A binder for this site on YokF, an SPBc2 prophage-derived endonuclease from Atribacterota, faces a mixed chemical problem. The largely helical surface offers tryptophan and isoleucine side chains for hydrophobic packing, but sets them among charged and polar groups that are costly to bury without a partner. The binder here is a nanobody. Its complexes are generated by a model and every effect on binding is predicted from them, so nothing is measured.

Target sequence: MKKVQKNSLTTLLAVLIIFIMYNYFQQETGQYIVKTVIDGDTIELNDGEKVRYIGIDAPEFQSSKKNAEKFAEEAFQANRKIVENRKVKLEFDVEQRDQYGRLLAYVYTEDGIMVNEWLVANGYAKTVVFPPNVRYVDRFKNLEKEAQKQKIGLWDE

Starting nanobody: QVQLQESGGGLVQAGGSLKLSCTASGLSFRLNSLGWFRQIARKKREFVASIEPLSGTTNYLDSVKGRFIISRDDAKNTLYLQMNSLKPEDTAVYYCAAALGLRGKMSVDNVDYWGQGTQVTVSS

Predicted structure:
């Protein structure tokens, strides 16, 4: 009985330590895996965390009012193409979570492309400003202006 | 509509140089992988060169390495190919290529947009 209980406690402690070290390592590196793309500006990570992209607003499927937003499917597919089932890094701004518990982040591919700005530059999302998370607002506004000028994506027509 | 337009092709003697350009409308080159492919008569398109966004990492077909230089100017939405020490075997239609959100090696199968092509003819 003592031997079995001692072994069970040691095994539980080892599993707990490995879990703590895994989570610490993952936080320290900032690397996550995208499990599911929800829409053009929202993803779910392998650990179950949902991430809302800071500073951008992609068209949404669920306009319960009257209109599915134009280009929602295209924004979703673009986001999916760049991040689904891939490793990403998160950069936080001042507020790390919204009122729904979602992480608020700038999201990077392994090769350093910020997905937030990629979506704006390619005309899949608009710039939105929500203080205090405003680190890259000017950059995003400039990219949006370029996309508008060239009538890219959302700005076609 | 998306359009890629090549220019700078033509006839040149062996040992000569040409610079190809490609401009885009309806598509942003920013943050996307860009490349050049070529098609020799009655053959499949073959990879010539690529340039990654951000890092600027380049890749070249072995037979053009050291002779061709790919570059990009994202502010002008323009891609370039400087071709030096041209050989008759470089004669082909050259195509501008863009791959949106590409991770890894550019190939014919993962190109999203193609240009119309520009003829390069190298005479002996």
């Amino acid at each position: 009985m003592k031997k079995v209980q001692k072994n069970s406690l040691t095994t539980l402690l080892a599993v707990l330590i490995i879990f703590i070290m895994y989570n610490y390592f993952q936080q320290e590196t900032g690397q996550y895996i995208v499990k599911t793309v929800i829409d053009g500006d929202t993803i779910e990570l392998n650990d179950g965390e949902k991430v809302r992209y800071i500073g951008i607003d992609a068209p949404e499927f669920q306009s319960s009012k009257k209109n599915a937003e134009k280009f929602a499917e295209e924004a979703f597919q673009a986001n999916r193409k760049i991040v689904e089932n891939r490793k990403v890094k998160l950069e936080f701004d001042v507020e790390q979570r919204d009122q729904y518990g979602r992480l608020l982040a700038y999201v990077y591919t392994e090769d350093g492309i910020m997905v937030n700005e990629w979506l704006v530059a390619n005309g899949y999302a608009k710039t939105v400003v929500f203080p205090p998370n405003v680190r890259y607002v000017d950059r995003f506004k400039n990219l949006e202006k370029e996309a508008q000028k060239q009538k890219i994506g959302l700005w076609d027509e | 509509q998306v359009q890629l337009q090549e220019s700078g092709g033509g006839l040149v003697q062996a040992g000569g140089s040409l610079k190809l350009s490609c401009t885009a409308s309806g598509l942003s080159f920013r943050l996307n992988s860009l490349g050049w492919f070529r098609q020799i008569a009655r053959k499949k398109r073959e990879f010539v060169a690529s340039i990654e966004p951000l890092s600027g990492t380049t890749n070249y077909l072995d037979s053009v390495k050291g002779r061709f230089i790919i570059s990009r100017d994202d502010a002008k939405n323009t891609l370039y190919l400087q071709m030096n020490s041209l050989k008759p075997e470089d004669t082909a239609v050259y195509y501008c290529a863009a791959a949106l959100g590409l991770r890894g090696k550019m190939s014919v199968d993962n190109v999203d947009y193609w240009g119309q092509g520009t003829q390069v003819t190298v005479s002996s």

Numbering runs sequentially along each chain rather than by an antibody scheme. Residues marked "target" belong to YokF, and all others to the nanobody, whose binding loops are CDR1, CDR2 and CDR3. Each candidate is made from the running best, initially the starting nanobody, and compared with it.

What does N32A + D112Y do? N32 in CDR1 hydrogen-bonds to target W118 and N122, and D112 in CDR3 forms a salt bridge with target K81.

Result: Predicted binding is much weaker, and no reliable complex emerges. Alanine has no hydrogen-bonding side chain and tyrosine no negative charge, so either loss could be responsible.

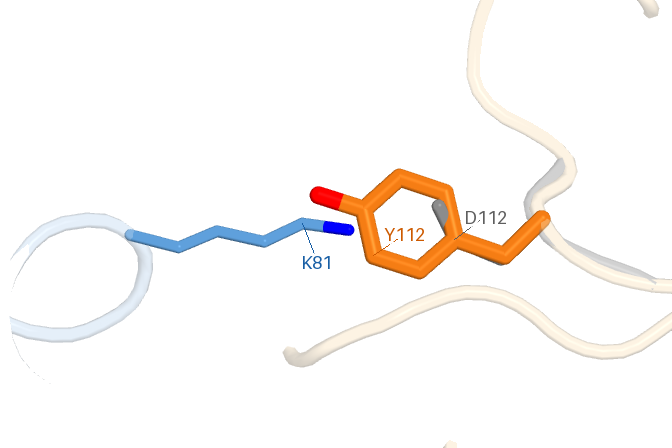
D112Y is laid onto the earlier pose beside target K81, with the old side chain gray, the new one orange and the target blue. Each close-up shows one of several predicted models, with close polar atoms joined by dashes; the text counts only contacts that most of the models share.

How does G26L + R30T + L100H fare? In CDR1, G26 grazes target Q150 and I152, and R30 makes a salt bridge with target E146. L100 in CDR3 brushes target K81, W118 and N122.

Result: The candidate is predicted to impair binding severely. Its placement is uncertain, but a lost charge pair, a less flexible backbone and a more polar position 100 are all plausible costs.

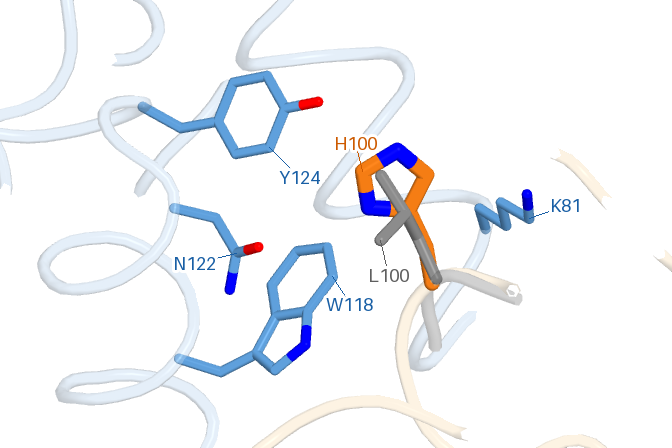
L100H is overlaid on the earlier pose near target K81, W118, N122 and Y124.

What follows from S28A + L31W + L102P? In CDR1, S28 lightly touches target A121, N122 and I152, while L31 rests against target E117 and W118. L102 in CDR3 has no consistent partner.

Result: Predicted binding is stronger, and this becomes the running best. W31 keeps leucine's contacts, reaches target A121 and L143, and makes a backbone hydrogen bond with target W118. P102 settles against target I82, D111 and I113, while A28 remains peripheral. Elsewhere, P53 meets target I113 and Q1 gains a backbone hydrogen bond with target D156, though N77 loses its bond to target Q150. The broad indole probably covers more surface and proline may steady CDR3, but their contributions cannot be separated.

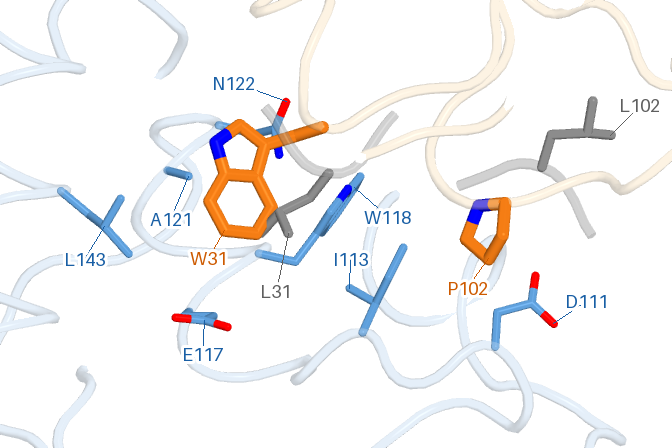
L31W and L102P appear with target D111, I113, E117, W118, A121 and L143.

What happens with L100G + G101R in CDR3? L100 now lies against target A78 and W118, and G101 skims target I82 and W118.

Result: Predicted binding is far weaker, with no dependable pose. Moving bulk one position along may both uncover the target's tryptophan and crowd the neighboring space.

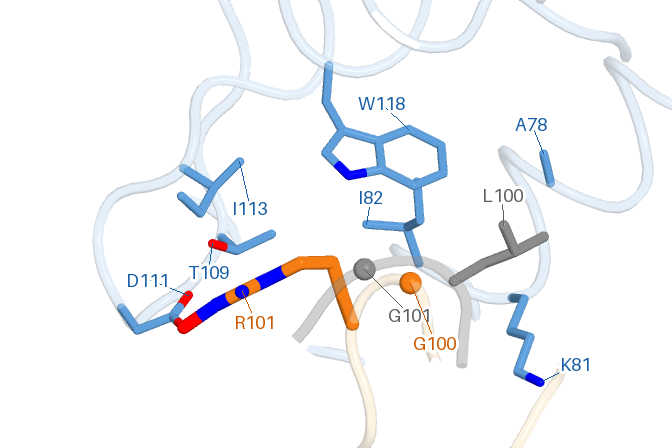
L100G and G101R are shown among target A78, K81, I82 and W118.

How does L100Y + Y113A compare? Both positions are in CDR3, where L100 contacts target A78 and W118 and Y113 just reaches target Y124.

Result: The pair is predicted to impair binding. Y100 stays on target W118 but trades target A78 for target K81, and A113 makes no lasting contact. Tyrosine may fit less neatly than leucine, or the ring at 113 may have supported the loop.

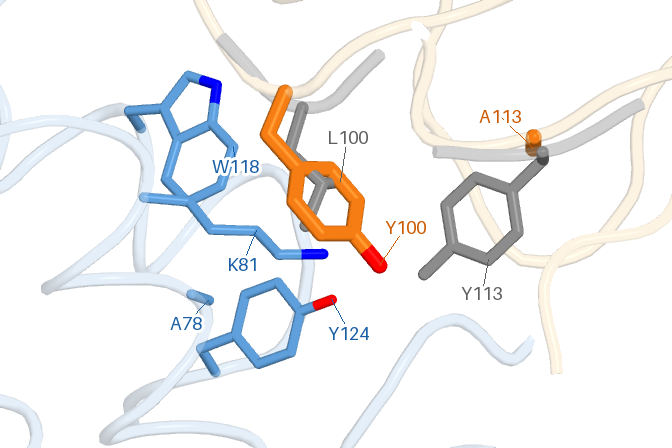
L100Y and Y113A appear beside target A78, K81, W118 and Y124.

What comes of A28T + W31I + N32V in CDR1? A28 grazes target A121, N122, Q150 and I152, W31 covers target E117, W118, A121 and L143, and N32 hydrogen-bonds to target W118 and N122.

Result: Much weaker binding is predicted, and the complex cannot be placed reliably. Losing both indole and amide is a likely cost, and three beta-branched side chains may also distort the loop.

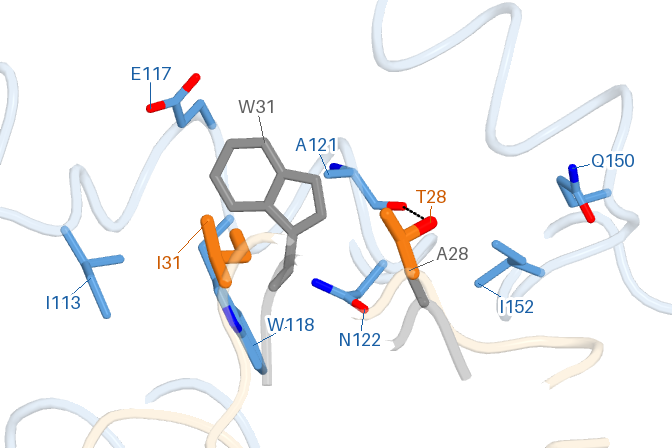
W31I and A28T are drawn with target E117, W118, A121, N122 and I152.

What is the effect of G26Y + L100I? G26 in CDR1 is barely within reach of target I152, while L100 sits against target A78 and W118.

Result: Predicted binding weakens sharply. Y26 contacts and hydrogen-bonds to target D156, which loses its bond with Q1. I100 lies against target K81 and W118, and A28 gains a backbone hydrogen bond with target N122. These contacts do not explain so large a decline.

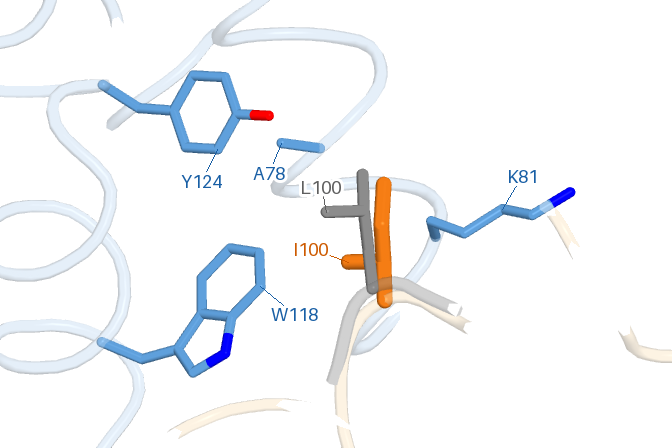
L100I is shown near target A78, K81, W118 and Y124.

What does W31I + L100R change? Both old side chains lean on target W118, with W31 also covering target E117, A121 and L143, and L100 target A78.

Result: The substitutions are predicted to impair binding greatly, leaving no trustworthy pose. Shrinking one hydrophobic partner of the target's tryptophan and giving the other a charge probably undermines the packing around it.

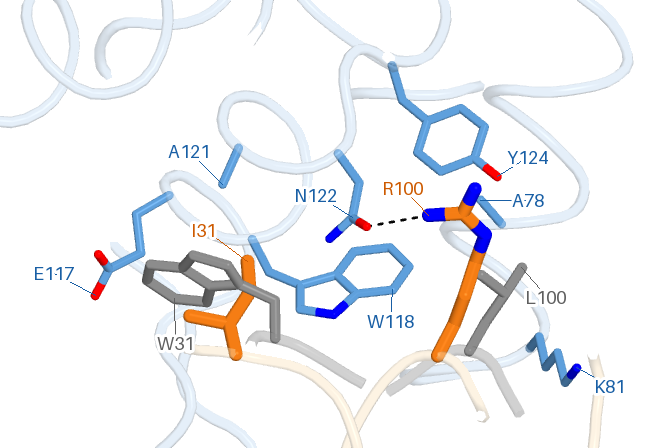
W31I and L100R appear with target A78, K81, E117, W118 and A121.

Where does A28N + R103G lead? A28 has glancing contacts with target A121, N122, Q150 and I152, and R103 in CDR3 holds its positive charge near the likewise positive target R86.

Result: Predicted binding is essentially unchanged, so the running best stays. N28 still makes only glancing contacts, and G103 brushes target D111. N110 gains a backbone hydrogen bond with target K81, while P102 leaves target I82. Any relief from repulsion may be small or offset by the other changes.

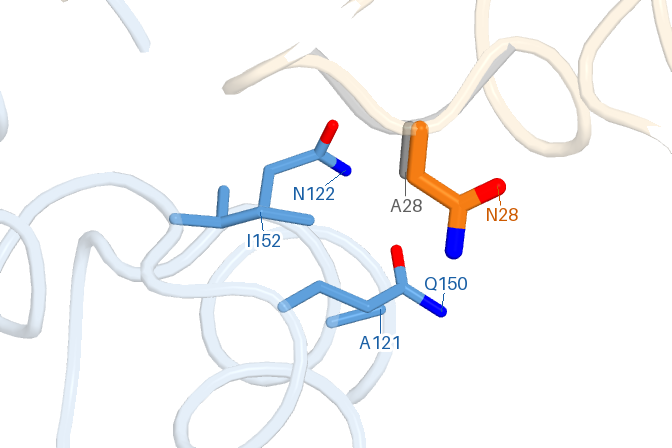
A28N is drawn beside target A121, N122, Q150 and I152.

How does P53V + L100S turn out? P53 in CDR2 rests on target I113, and L100 on target A78 and W118.

Result: Predicted binding is far weaker, and no convincing arrangement is found. Serine offers little hydrophobic surface and valine lacks proline's backbone constraint, so both contact patches may suffer.

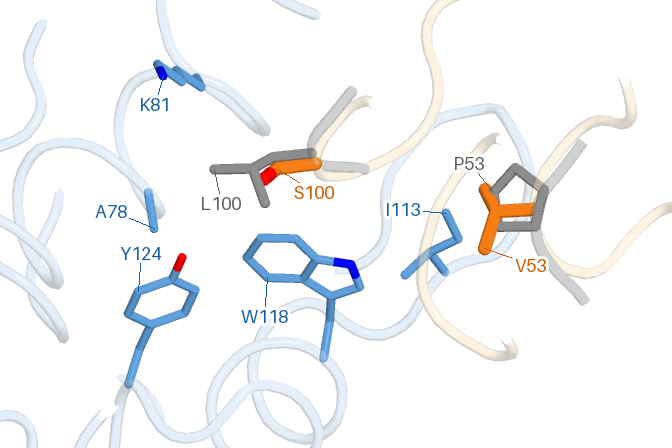
L100S and P53V are shown with target A78, K81, I113 and W118.

What about L54A + G101D? L54 in CDR2 only brushes target I113, as G101 does target I82 and W118.

Result: This candidate is predicted to impair binding markedly. A54 packs against target I113, and D101 contacts target K81 and forms a salt bridge with target R86. However, N32 loses its hydrogen bond to target W118, P53 leaves target I113, and P102 leaves target D111. Making room for aspartate may shift the loops at a cost the salt bridge cannot repay.

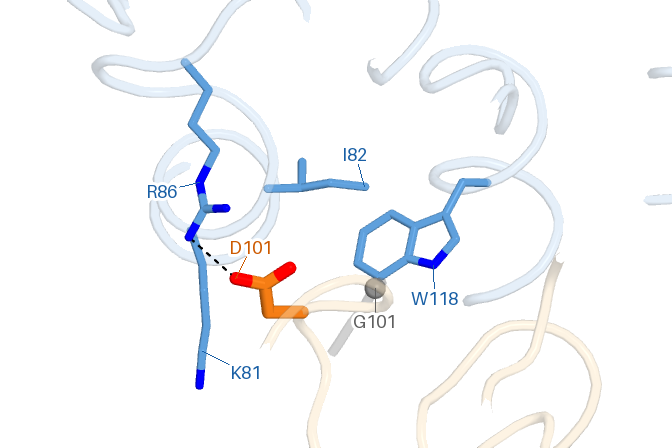
G101D appears among target K81, I82, R86 and W118.

What does L27Y + N32M + R103K bring? L27 in CDR1 skims target N122 and I152, N32 hydrogen-bonds to target W118 and N122, and R103 lies near target R86.

Result: Predicted binding is much weaker, with the pose unresolved. Methionine cannot reproduce the amide's hydrogen bonds and lysine retains the like charge, though the bulkier tyrosine could also contribute.

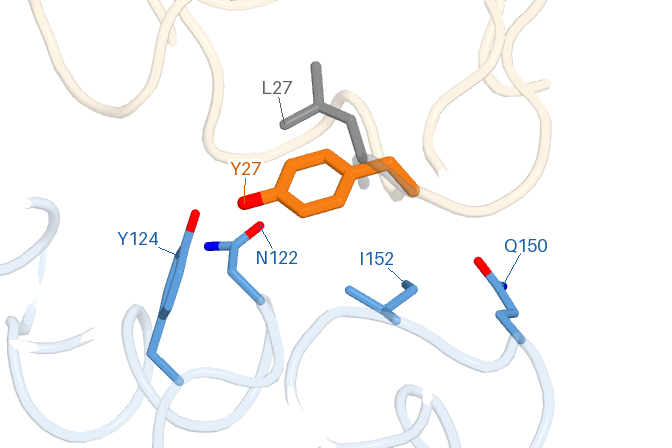
L27Y is drawn near target N122, Y124, Q150 and I152.

How does the interface respond to W31D + S55V + P102V? W31 spans target E117, W118, A121 and L143, S55 in CDR2 has no regular contact, and P102 meets target I82, D111 and I113.

Result: A large loss of binding is predicted, and no reliable complex forms in the model. Aspartate would replace a broad ring with a negative charge near target E117, a plausible penalty alongside the loss of proline.

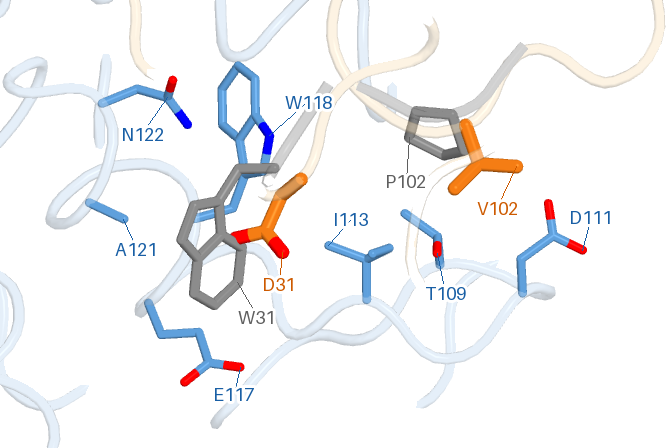
W31D and P102V appear with target D111, I113, E117, W118 and A121.

What happens with A28L + R103N? A28 lightly touches target A121, N122, Q150 and I152, while R103 sits close to the like charge of target R86.

Result: The pair is predicted to improve binding and becomes the running best. L28 packs against target I152, and neutral N103 grazes target K81. N110 gains a backbone hydrogen bond with target K81, and P102 leaves target I82. Those two shifts also accompany A28N + R103G, which removes the same charge without a net gain. That points toward leucine's hydrophobic contact, although neither substitution is tested alone.

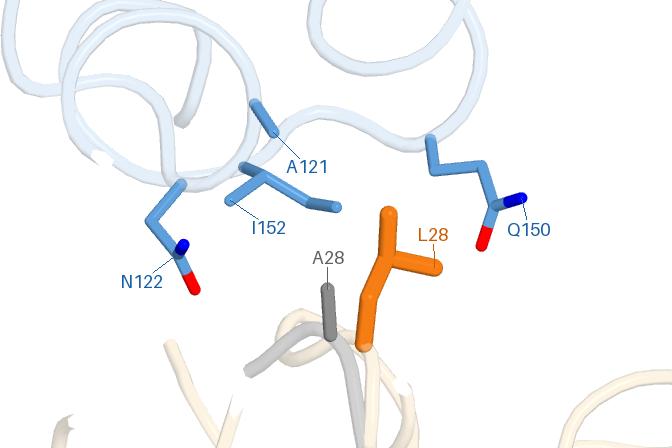
A28L is shown beside target A121, N122, Q150 and I152.

How does L28T + W31I + P102L fare? In the running best, L28 contacts target I152, W31 covers target E117, W118 and A121, and P102 rests on target D111 and I113.

Result: Predicted binding is far weaker, and the geometry is uncertain. The candidate probably gives up surface at two CDR1 positions while loosening CDR3.

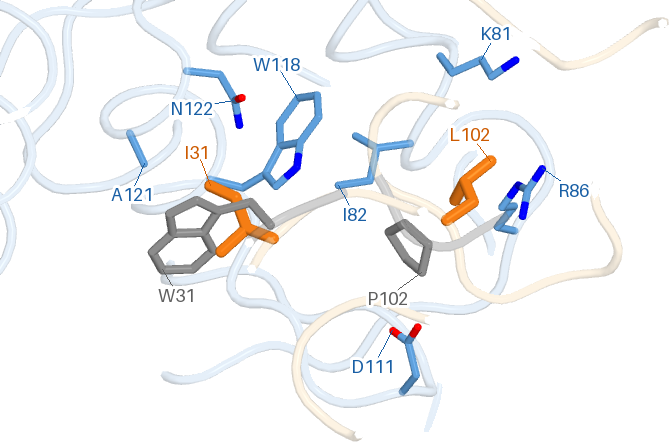
W31I and P102L are drawn with target I82, D111, W118 and A121.

What follows from L27Y + L100M + P102Y? L27 brushes target N122 and I152, L100 lies on target W118, and P102 meets target D111 and I113.

Result: The combination is predicted to impair binding severely and yields no credible pose. The two new rings may be hard to accommodate, and flexible methionine may not match leucine's shape.

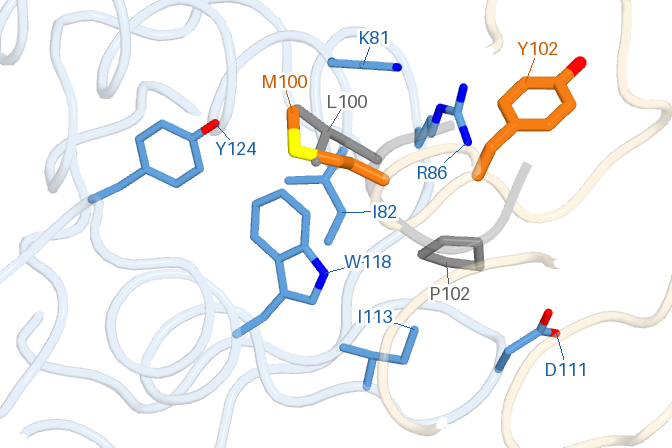
L100M and P102Y appear among target K81, I82, D111, I113 and W118.

What is the effect of L100S + G101A? L100 packs against target W118, and G101 just touches target I82 and W118.

Result: Much weaker binding is predicted. S100 still contacts target W118, A101 meets target K81, and P102 shifts from target D111 to target I82. The hydrogen bonds from N32 to target W118 and from N110 to target K81 disappear. The losses at N32 and P102 echo the G101D candidate, suggesting that even a small side chain at 101 displaces the loops, though serine may share the blame.

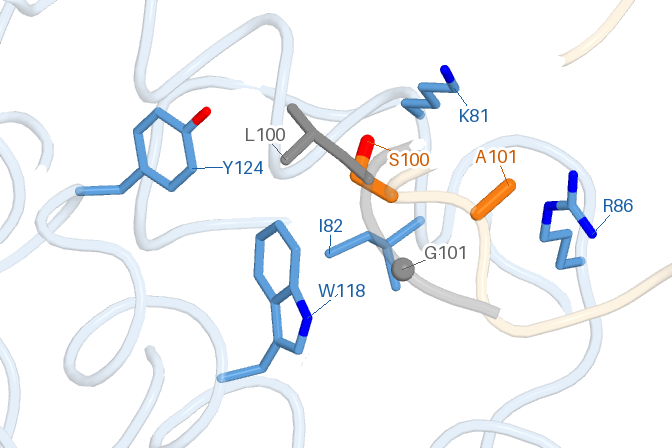
L100S and G101A are shown near target K81, I82, R86 and W118.

What does W31I + G101Y do? W31 lies across target E117, W118 and A121, while G101 skims target I82 and W118.

Result: Predicted binding weakens greatly, with no dependable placement. A ring at 101 probably crowds the interface and cannot stand in for the one removed at 31.

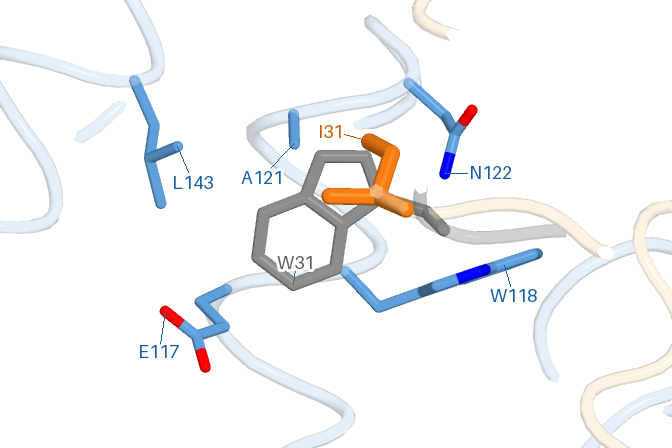
W31I is drawn with target E117, W118, A121, N122 and L143.

The overall best design carries S28L + L31W + L102P + R103N relative to the start. Its predicted binding is far stronger than the starting nanobody's, and its interface is modelled with confidence.

Final nanobody: QVQLQESGGGLVQAGGSLKLSCTASGLLFRWNSLGWFRQIARKKREFVASIEPLSGTTNYLDSVKGRFIISRDDAKNTLYLQMNSLKPEDTAVYYCAAALGPNGKMSVDNVDYWGQGTQVTVSS

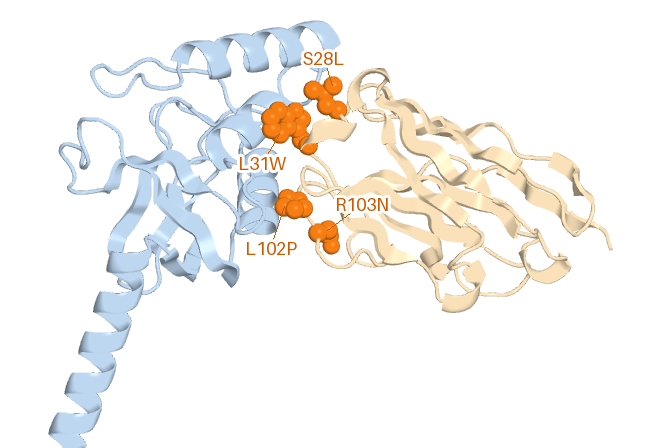
The whole final complex shows the target in pale blue and the nanobody in pale orange, with side chains that differ from the start as orange spheres.

The predictions favor an interface built around target W118, with a broad aromatic tryptophan at 31, leucine at 100, and an asparagine at 32 that hydrogen-bonds to target W118 and N122. Around this core, they favor leucine at 28 against target I152, and the nonpolar P53, L54 and P102 gathered around target I113. Polar support comes from the salt bridge between D112 and target K81, and from backbone hydrogen bonds linking N110 to target K81 and Q1 to target D156. Glycine appears best suited to 101, and a neutral residue at 103 avoids a like charge near target R86.

The predictions disfavor candidates that shrink or charge position 31, remove the amide at 32, replace L100 or P102, or add a side chain at 101. Because the substitutions always come in groups, these preferences are inferred from recurring patterns. On this surface, a new hydrogen bond or salt bridge is not expected to compensate for disturbing the fit around target W118.